Shaping a minibinder against a Cytophagales histidine kinase

The surface this binder covered was almost entirely helical, a long hydrophobic stretch rich in leucine, with charged side chains along its margins. It belonged to a Cytophagales protein containing a signal transduction histidine kinase internal region domain.

The target sequence, possibly one domain of that protein, was: MAISFAFIVGGVYEVIYYLKLYRLALTDAEDLKKAKMQTELDALRQQVNPHFLFNSLNSLTALIGEDPQKAETFSEELSSVYRYLLRCNDATLVPLSAELDFLNSYYHLLKTRHGDSLILTANILSNGEERQLPPLTLQLLIENAVKHNIILPEQPLNINLYLDESNWLVVSNNIQRKSTRVLSNGVGLSNILTKYRMLGQPAPIIEDDGREFRVTLPLV

The starting minibinder, 85 residues long, was: MKIYFEFDLYGGGKYIFPYDDDDDDDDFEDLKRIQKVLKLYPDDPGGIFIRVFLLPFFAKIDLPIAKKLILKLIADIADEIEERR

This is the structural model for those sequences.
Amino acid sequence: MAISFAFIVGGVYEVIYYLKLYRLALTDAEDLKKAKMQTELDALRQQVNPHFLFNSLNSLTALIGEDPQKAETFSEELSSVYRYLLRCNDATLVPLSAELDFLNSYYHLLKTRHGDSLILTANILSNGEERQLPPLTLQLLIENAVKHNIILPEQPLNINLYLDESNWLVVSNNIQRKSTRVLSNGVGLSNILTKYRMLGQPAPIIEDDGREFRVTLPLV
Amino acid sequence: MKIYFEFDLYGGGKYIFPYDDDDDDDDFEDLKRIQKVLKLYPDDPGGIFIRVFLLPFFAKIDLPIAKKLILKLIADIADEIEERR
């Protein structure tokens, strides 16, 4: 009637040992999944401007009470902006026409907050629209202009887009300096400079003469 | 009759949205289409954007007109994903 205790103990120990190895492998796989998800989420956050998104959604909600037709138009423009932003995730270059269409929608969203104090003028003839530039370049330049300058009804911010004699794209704004500097300015412009260097293109020219801030970009 | 739409959040968890069949039939079809696209293309950046940012905002809104416009925004992005794939 005696059962060999050593065989039972040995069998139980071996099962426990392999269950421990299996649990360790599951934990490692779960950690890798979490790291992958965090990396994907961080990439999305860099591409999506969550602050702009939530401000825009709150603006939409407020507009419904004030002007339902404007709210509907605002929603359509917001959809257009984020569809473009998400579509450009893998693109290296896009036609200038695509960036201008996006910029029109983006400007209408900004205009909800700034009214007639923010003025965007694009004077680009059809020949320039077929040439290419990195996606979201115009958004970065417009955001830079809005972030670093005073925007008031008596002191409007004017942003102008045109082609120069050499068919380079010029984006300029009048300078209305804030009393407190924004420290993140150099990161956005550095990103554009880096993209052009990686493309093997001439570097964008950045000029600040105290009255006008101007960025001049080659088109590819 | 109430119908329930279930959406998986990114990273875990679920949103469950009740839909009353007395409500707008267009909203029902949009919810169905969004759910289909999110399940078919779980790793698409647009789908992640919907689950991380738009669905949580949609769930917080009580105003019916605002909910409808946000739903249209979500549906438009889902349509873009489906057309691209």
């Amino acid at each position: 009637m005696a059962i060999s205790f050593a065989f039972i103990v040995g069998g139980v120990y071996e099962v426990i040992y392999y269950l421990k190895l299996y649990r360790l492998a599951l934990t490692d796989a779960e950690d890798l999944k979490k790291a992958k998800m965090q990396t994907e989420l961080d990439a999305l956050r860099q591409q999506v401007n969550p602050h702009f998104l939530f401000n825009s959604l709150n603006s939409l909600t407020a507009l419904i009470g004030e002007d339902p037709q404007k709210a509907e138009t605002f929603s359509e423009e917001l959809s257009s902006v984020y569809r473009y932003l998400l579509r450009c995730n893998d693109a290296t270059l896009v036609p200038l026409s695509a960036e201008l269409d996006f910029l029109n929608s983006y400007y209408h969203l900004l205009k909800t907050r700034h009214g007639d104090s923010l003025i965007l003028t694009a004077n680009i003839l059809s020949n320039g629209e077929e040439r290419q530039l990195p996606p979201l370049t115009l958004q970065l330049l417009i955001e830079n202009a809005v972030k670093h300058n005073i925007i008031l009804p008596e002191q409007p911010l004017n942003i102008n887009l045109y082609l120069d004699e050499s068919n380079w794209l010029v984006v300029s704004n009048n300078i209305q300096r804030k009393s407190t500097r924004v420290l993140s300015n150099g990161v956005g412009l550095s990103n554009i400079l880096t993209k052009y260097r990686m493309l093997g293109q001439p570097a964008p020219i950045i000029e600040d003469d105290g009255r006008e801030f101007r960025v001049t970009l080659p088109l590819v | 009759m109430k119908i329930y739409f279930e959406f998986d959040l990114y990273g875990g968890g679920k949103y469950i949205f009740p839909y009353d069949d007395d409500d707008d039939d267009d909203d029902f079809e949009d919810l169905k289409r969004i759910q289909k696209v999110l399940k078919l293309y779980p790793d698409d950046p647009g789908g992640i954007f919907i689950r991380v940012f738009l669905l949580p905002f949609f769930a917080k809104i009580d105003l019916p007109i605002a909910k409808k416009l946000i739903l249209k925004l979500i549906a438009d992005i889902a349509d873009e994903i489906e057309e691209r794939r």

The binder met the target through its second and third helices and one loop. Each round made one or two swaps in the current lead, meaning the best design so far. All structures and effects on binding were computed, and none was tested at the bench.

1. We began with F49V and E80W. F49, on helix 2, nestled among target L44, V48, L53, Y82 and L86, while E80, on helix 3, touched target R83 and formed a salt bridge with R87. Relative to the current lead, the pair greatly weakened the predicted association. The binder could no longer be placed reliably, perhaps through lost hydrophobic bulk, a lost charge pair, or both.

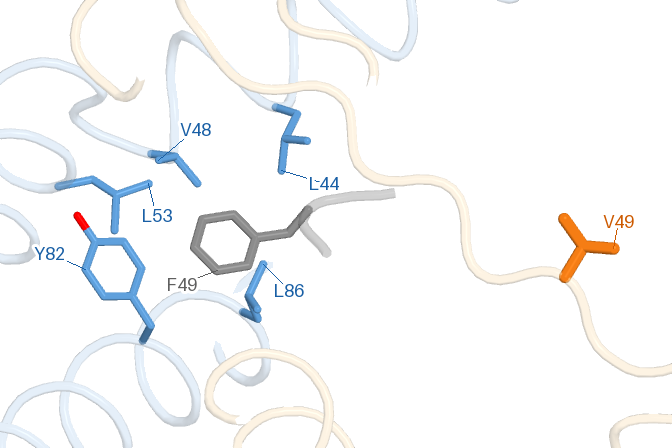
F49V overlaid on the earlier pose, with the old side chain gray, the new one orange, and target L44, V48, L53, Y82 and L86 blue. Only one of the repeated predictions is pictured each time, with dashes for its possible hydrogen bonds; only those that persist from model to model count as bonds in the text.

2. Next we assessed I65Y with E80W, changing helix 3 where it touched target I64 and the two arginines. The variant was predicted to underperform the current lead badly. No dependable binding arrangement emerged, and this round alone could not divide the blame.

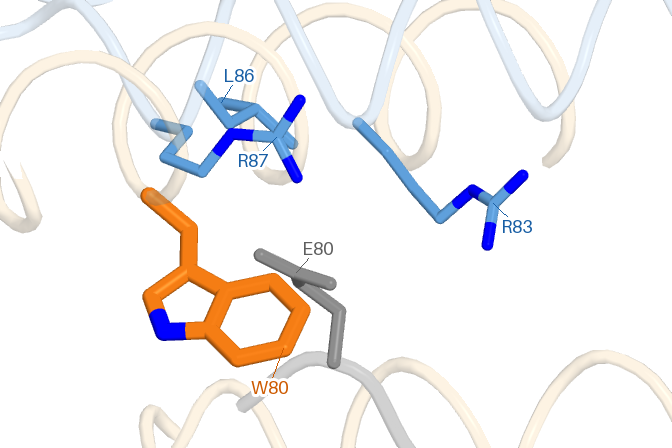
E80W overlaid on the earlier pose, beside target R83, L86 and R87.

3. L69I reshaped a helix 3 residue resting against target L60, I64 and A71. Per the model, it probably lowered affinity. Isoleucine kept L60 and I64 but lost A71, which suggested that leucine, branching farther from the backbone, spanned this patch better.

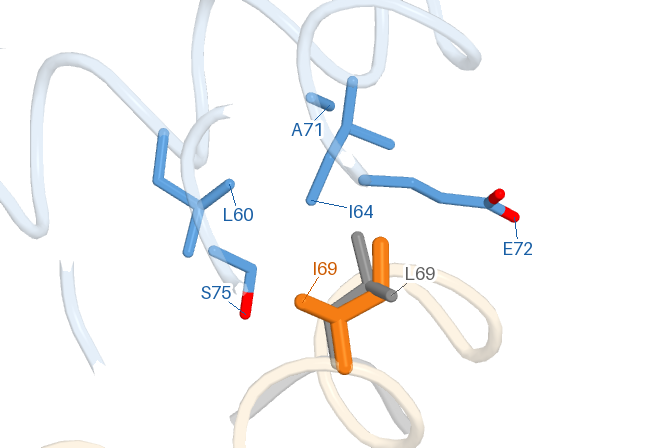
L69I among target L60, I64, A71, E72 and S75.

4. A66I enlarged a helix 3 alanine that only grazed target I64. Against the current lead, the modeled association was much weaker. The binder's placement became uncertain, possibly because isoleucine's branch next to the backbone fitted this helical site poorly.

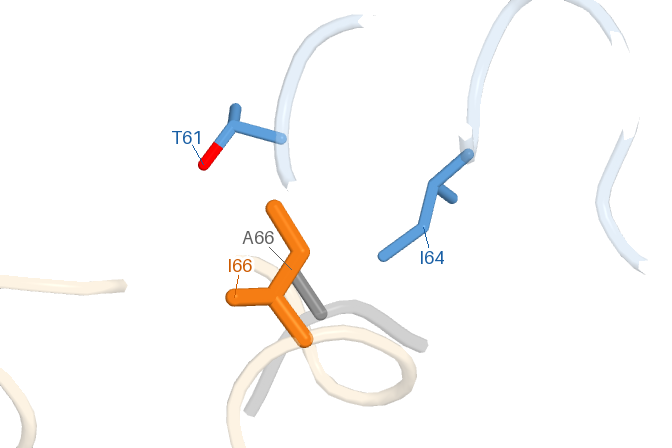
A66I beside target T61 and I64.

5. We then assessed P45L with E80Y. P45, on helix 2, brushed target L44, L86 and N89, and E80 faced target R83 and R87. The variant fell far below the current lead in the prediction. It gave no trustworthy contacts, although removing the salt bridge was again a plausible cost.

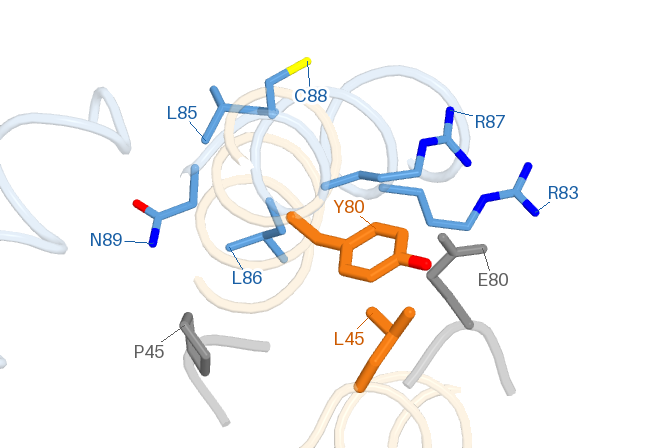
P45L and E80Y overlaid on the earlier pose, near target R83, L86, R87 and N89.

6. I48V and F57P changed two helix 2 residues, which touched target L44 and L57 respectively. By the model's estimate, affinity probably dropped sharply. The complex had no well-defined arrangement. Proline lacks a backbone hydrogen-bond donor and may have disturbed the helix, but the shorter valine could also have contributed.

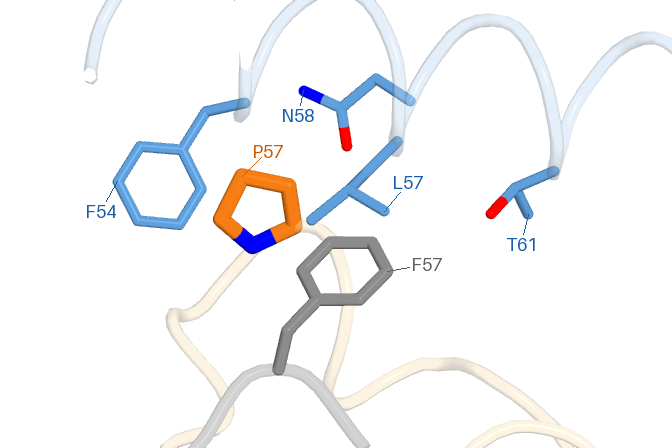
F57P overlaid on the earlier pose, near target F54, L57, N58 and T61.

7. L54I came with I65V. L54, on helix 2, skimmed target L53 and L57, while I65 leaned on target I64. Compared with the current lead, the swaps weakened the predicted association. The contacts were too uncertain to explain why, though both swaps preserved hydrophobic character.

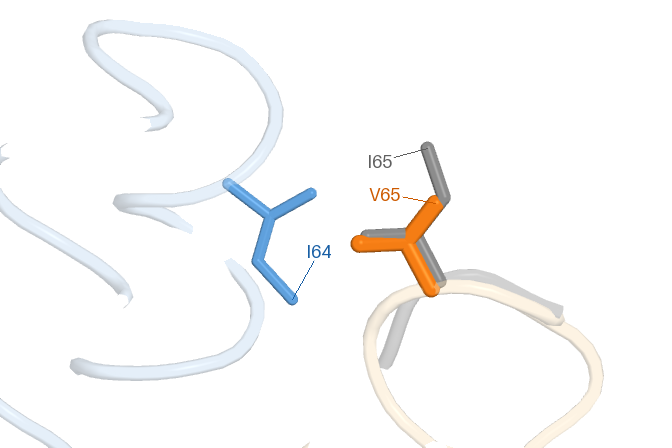
I65V beside target I64.

8. We assessed F53L with L73E. F53, on helix 2, sat among target L44, P50, L53 and F54, and L73, on helix 3, met target L78 and S79. The variant was computed to perform far worse than the current lead. It found no convincing fit. Losing an aromatic ring and pushing a charge against a leucine were both likely liabilities.

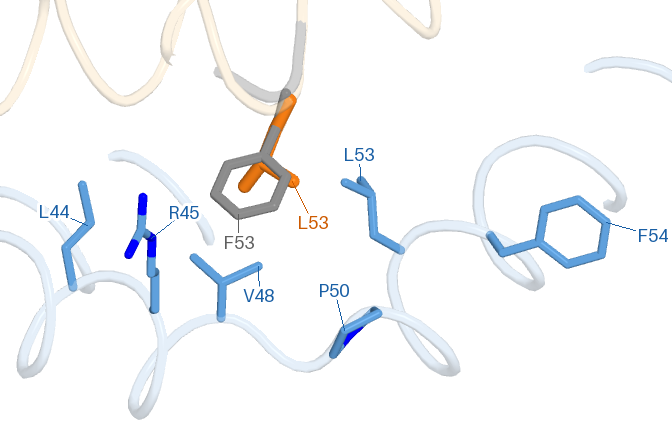
F53L among target L44, V48, P50, L53 and F54.

9. I65Y returned on its own, at the contact with target I64. Per the model, it probably left affinity about the same, and it was not kept. Tyrosine still touched I64, and binder L69 picked up target S75. This tolerance pointed to E80W as the main problem in round 2.

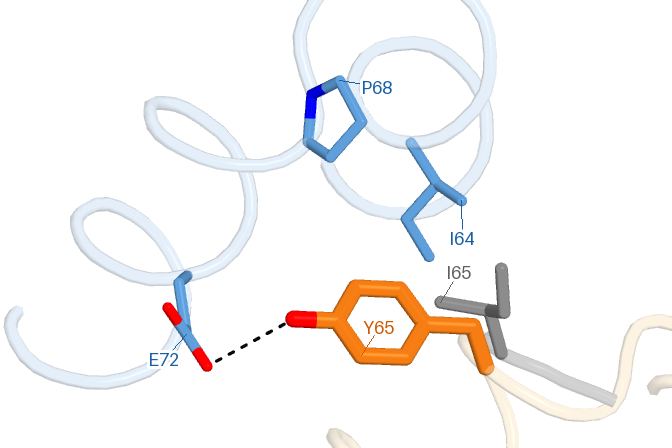
I65Y near target I64, P68 and E72.

10. A66K put a lysine where alanine lightly touched target I64. Relative to the current lead, still the starting design, it greatly weakened the computed association. No reliable contacts remained to inspect, but a charged group would plausibly sit badly beside that hydrophobic residue.

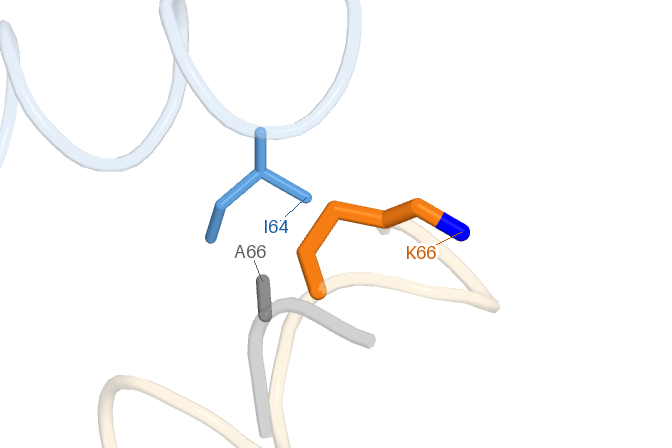
A66K beside target I64.

11. We next assessed D30V on helix 1 with I74A on helix 3, where neither original residue made lasting contact with the target. The variant was predicted to trail the current lead by a wide margin. Its placement was unresolved, and interface contacts offered no explanation. One or both swaps may have unsettled the binder's own fold.

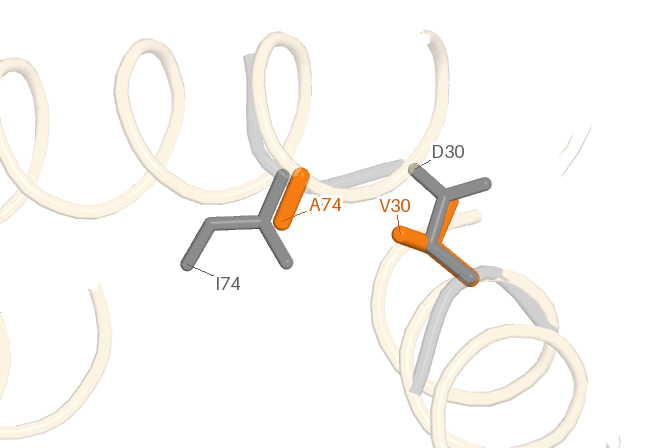
D30V and I74A, with no target residue near enough to draw.

12. A66L replaced the alanine at the edge of target I64 with leucine. According to the model, this probably boosted affinity, and the variant became the current lead. L66 reached target L60, T61 and I64, while binder L69 gained target E72 and S75. Leucine apparently filled available space without lysine's charge or isoleucine's bulk near the backbone.

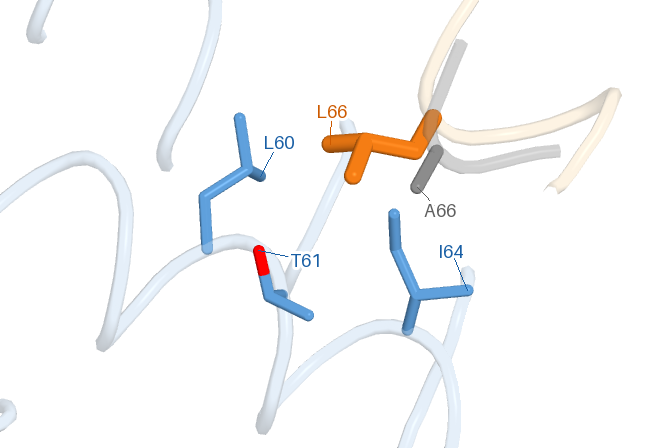
A66L with target L60, T61 and I64.

13. With A66L in place, D43K reversed the charge of a loop residue that had no steady target partner. Relative to the current lead, the predicted association was essentially unaltered, and the swap was dropped. K43 lay near the similarly charged target K36, and binder L69 lost target E72. Perhaps the loop was exposed enough for water to soften the repulsion.

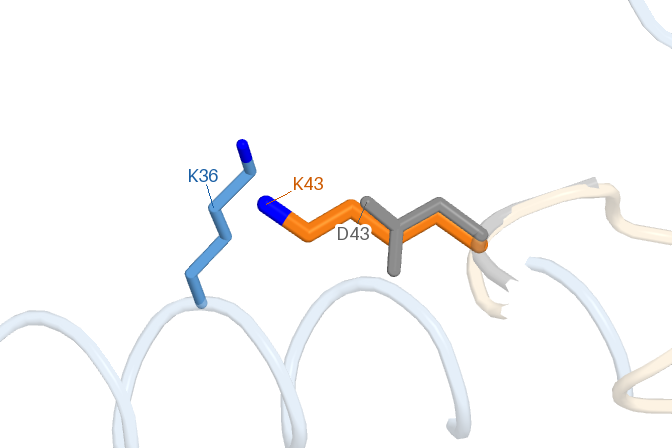
D43K near target K36.

14. We assessed L73D with E80F, replacing the leucine against target L78 and S79 and the glutamate against target R83 and R87. The prediction put this variant far behind the current lead. No credible docking arrangement survived. Aspartate may have suited both the helix and its hydrophobic neighbor poorly, while phenylalanine could not form a salt bridge, but the effects could not be separated.

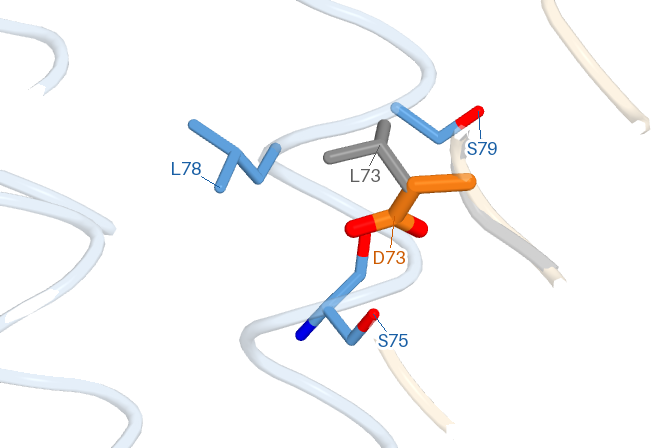
L73D overlaid on the earlier pose, near target S75, L78 and S79.

15. P45M replaced the proline that made glancing contact with target L44, L86 and N89. Per the model, it probably raised affinity, and it joined A66L in the current lead. M45 settled against target A43 and L44. Binder Y10 gained a hydrogen bond to the backbone of target M37, and binder D43 formed a salt bridge with target K36, though it also approached the negative E40. The flexible methionine likely reached surface that proline could not. In hindsight, round 5 could have reflected E80Y or a poorer fit for leucine.

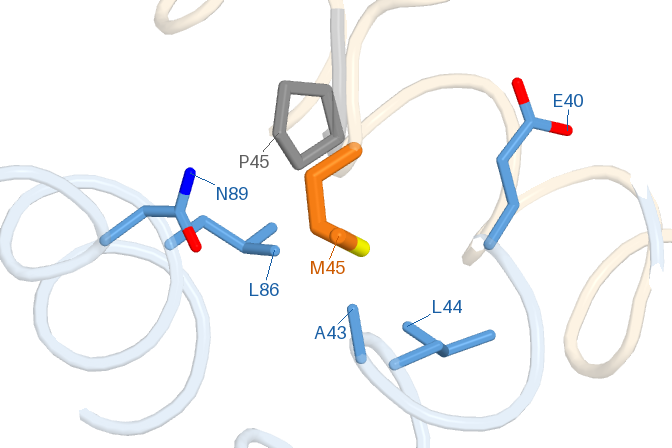
P45M among target E40, A43, L44, L86 and N89.

16. I48L and F49L changed neighbors on helix 2. I48 now touched target E40, and F49 still met target L44, V48, L53, Y82 and L86. Relative to the current lead, the pair strengthened the predicted association, and both were kept. L48 touched target E40 and L44, while L49 retained only V48 and Y82. Elsewhere, binder L54 closed onto target L53, binder E80 pressed against target R87, and binder E83 formed a salt bridge with target R83. The helices may have seated better, with leucine preserving reach that valine lacked at 49, but neither swap could be credited alone.

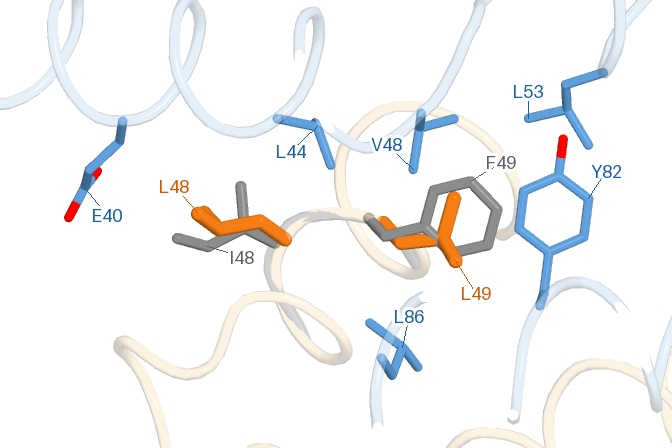
I48L and F49L with target E40, L44, V48, L53, Y82 and L86.

The best design overall carried P45M, I48L, F49L and A66L. It was predicted to bind far better than the start, with a confidently modeled interface.

Its sequence was: MKIYFEFDLYGGGKYIFPYDDDDDDDDFEDLKRIQKVLKLYPDDMGGLLIRVFLLPFFAKIDLPILKKLILKLIADIADEIEERR

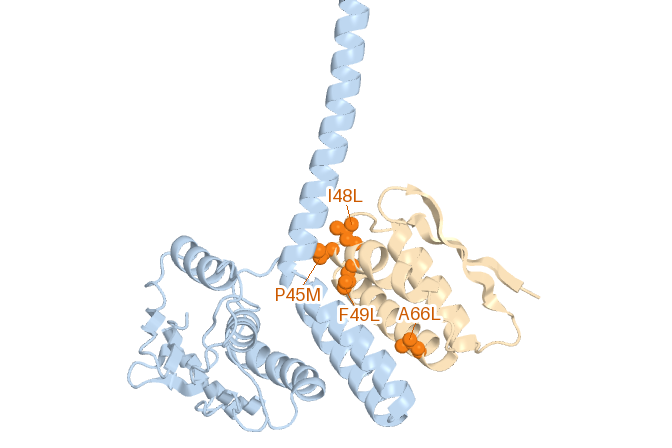
The whole final complex, with the target pale blue, the binder pale orange and the changed side chains as orange spheres.

So what did this target want? Along binder helix 2, the predictions favored hydrophobic side chains, with a flexible methionine at 45 and leucines together at 48 and 49. Alongside the retained V52, F53, L54 and F57, these covered the target from around L41 to L57. On helix 3, they favored leucine over isoleucine at both 66 and 69, around target I64, whereas 65 accepted isoleucine or tyrosine. Binder L73 and I77 continued the hydrophobic face toward target L78 and L86.

At the margins, the favored design kept polar partners, with binder Y10 hydrogen bonding to target M37 and E40, binder D76 to target S79, and the acidic E80 and E83 facing the target's arginines. The predictions argued against lysine at 66 and an aromatic in place of E80. Less firmly, because those swaps came in pairs, they also discouraged an acid at 73, proline at 57, valine at 49, a smaller residue at 53, and changes that might disturb the binder's own fold.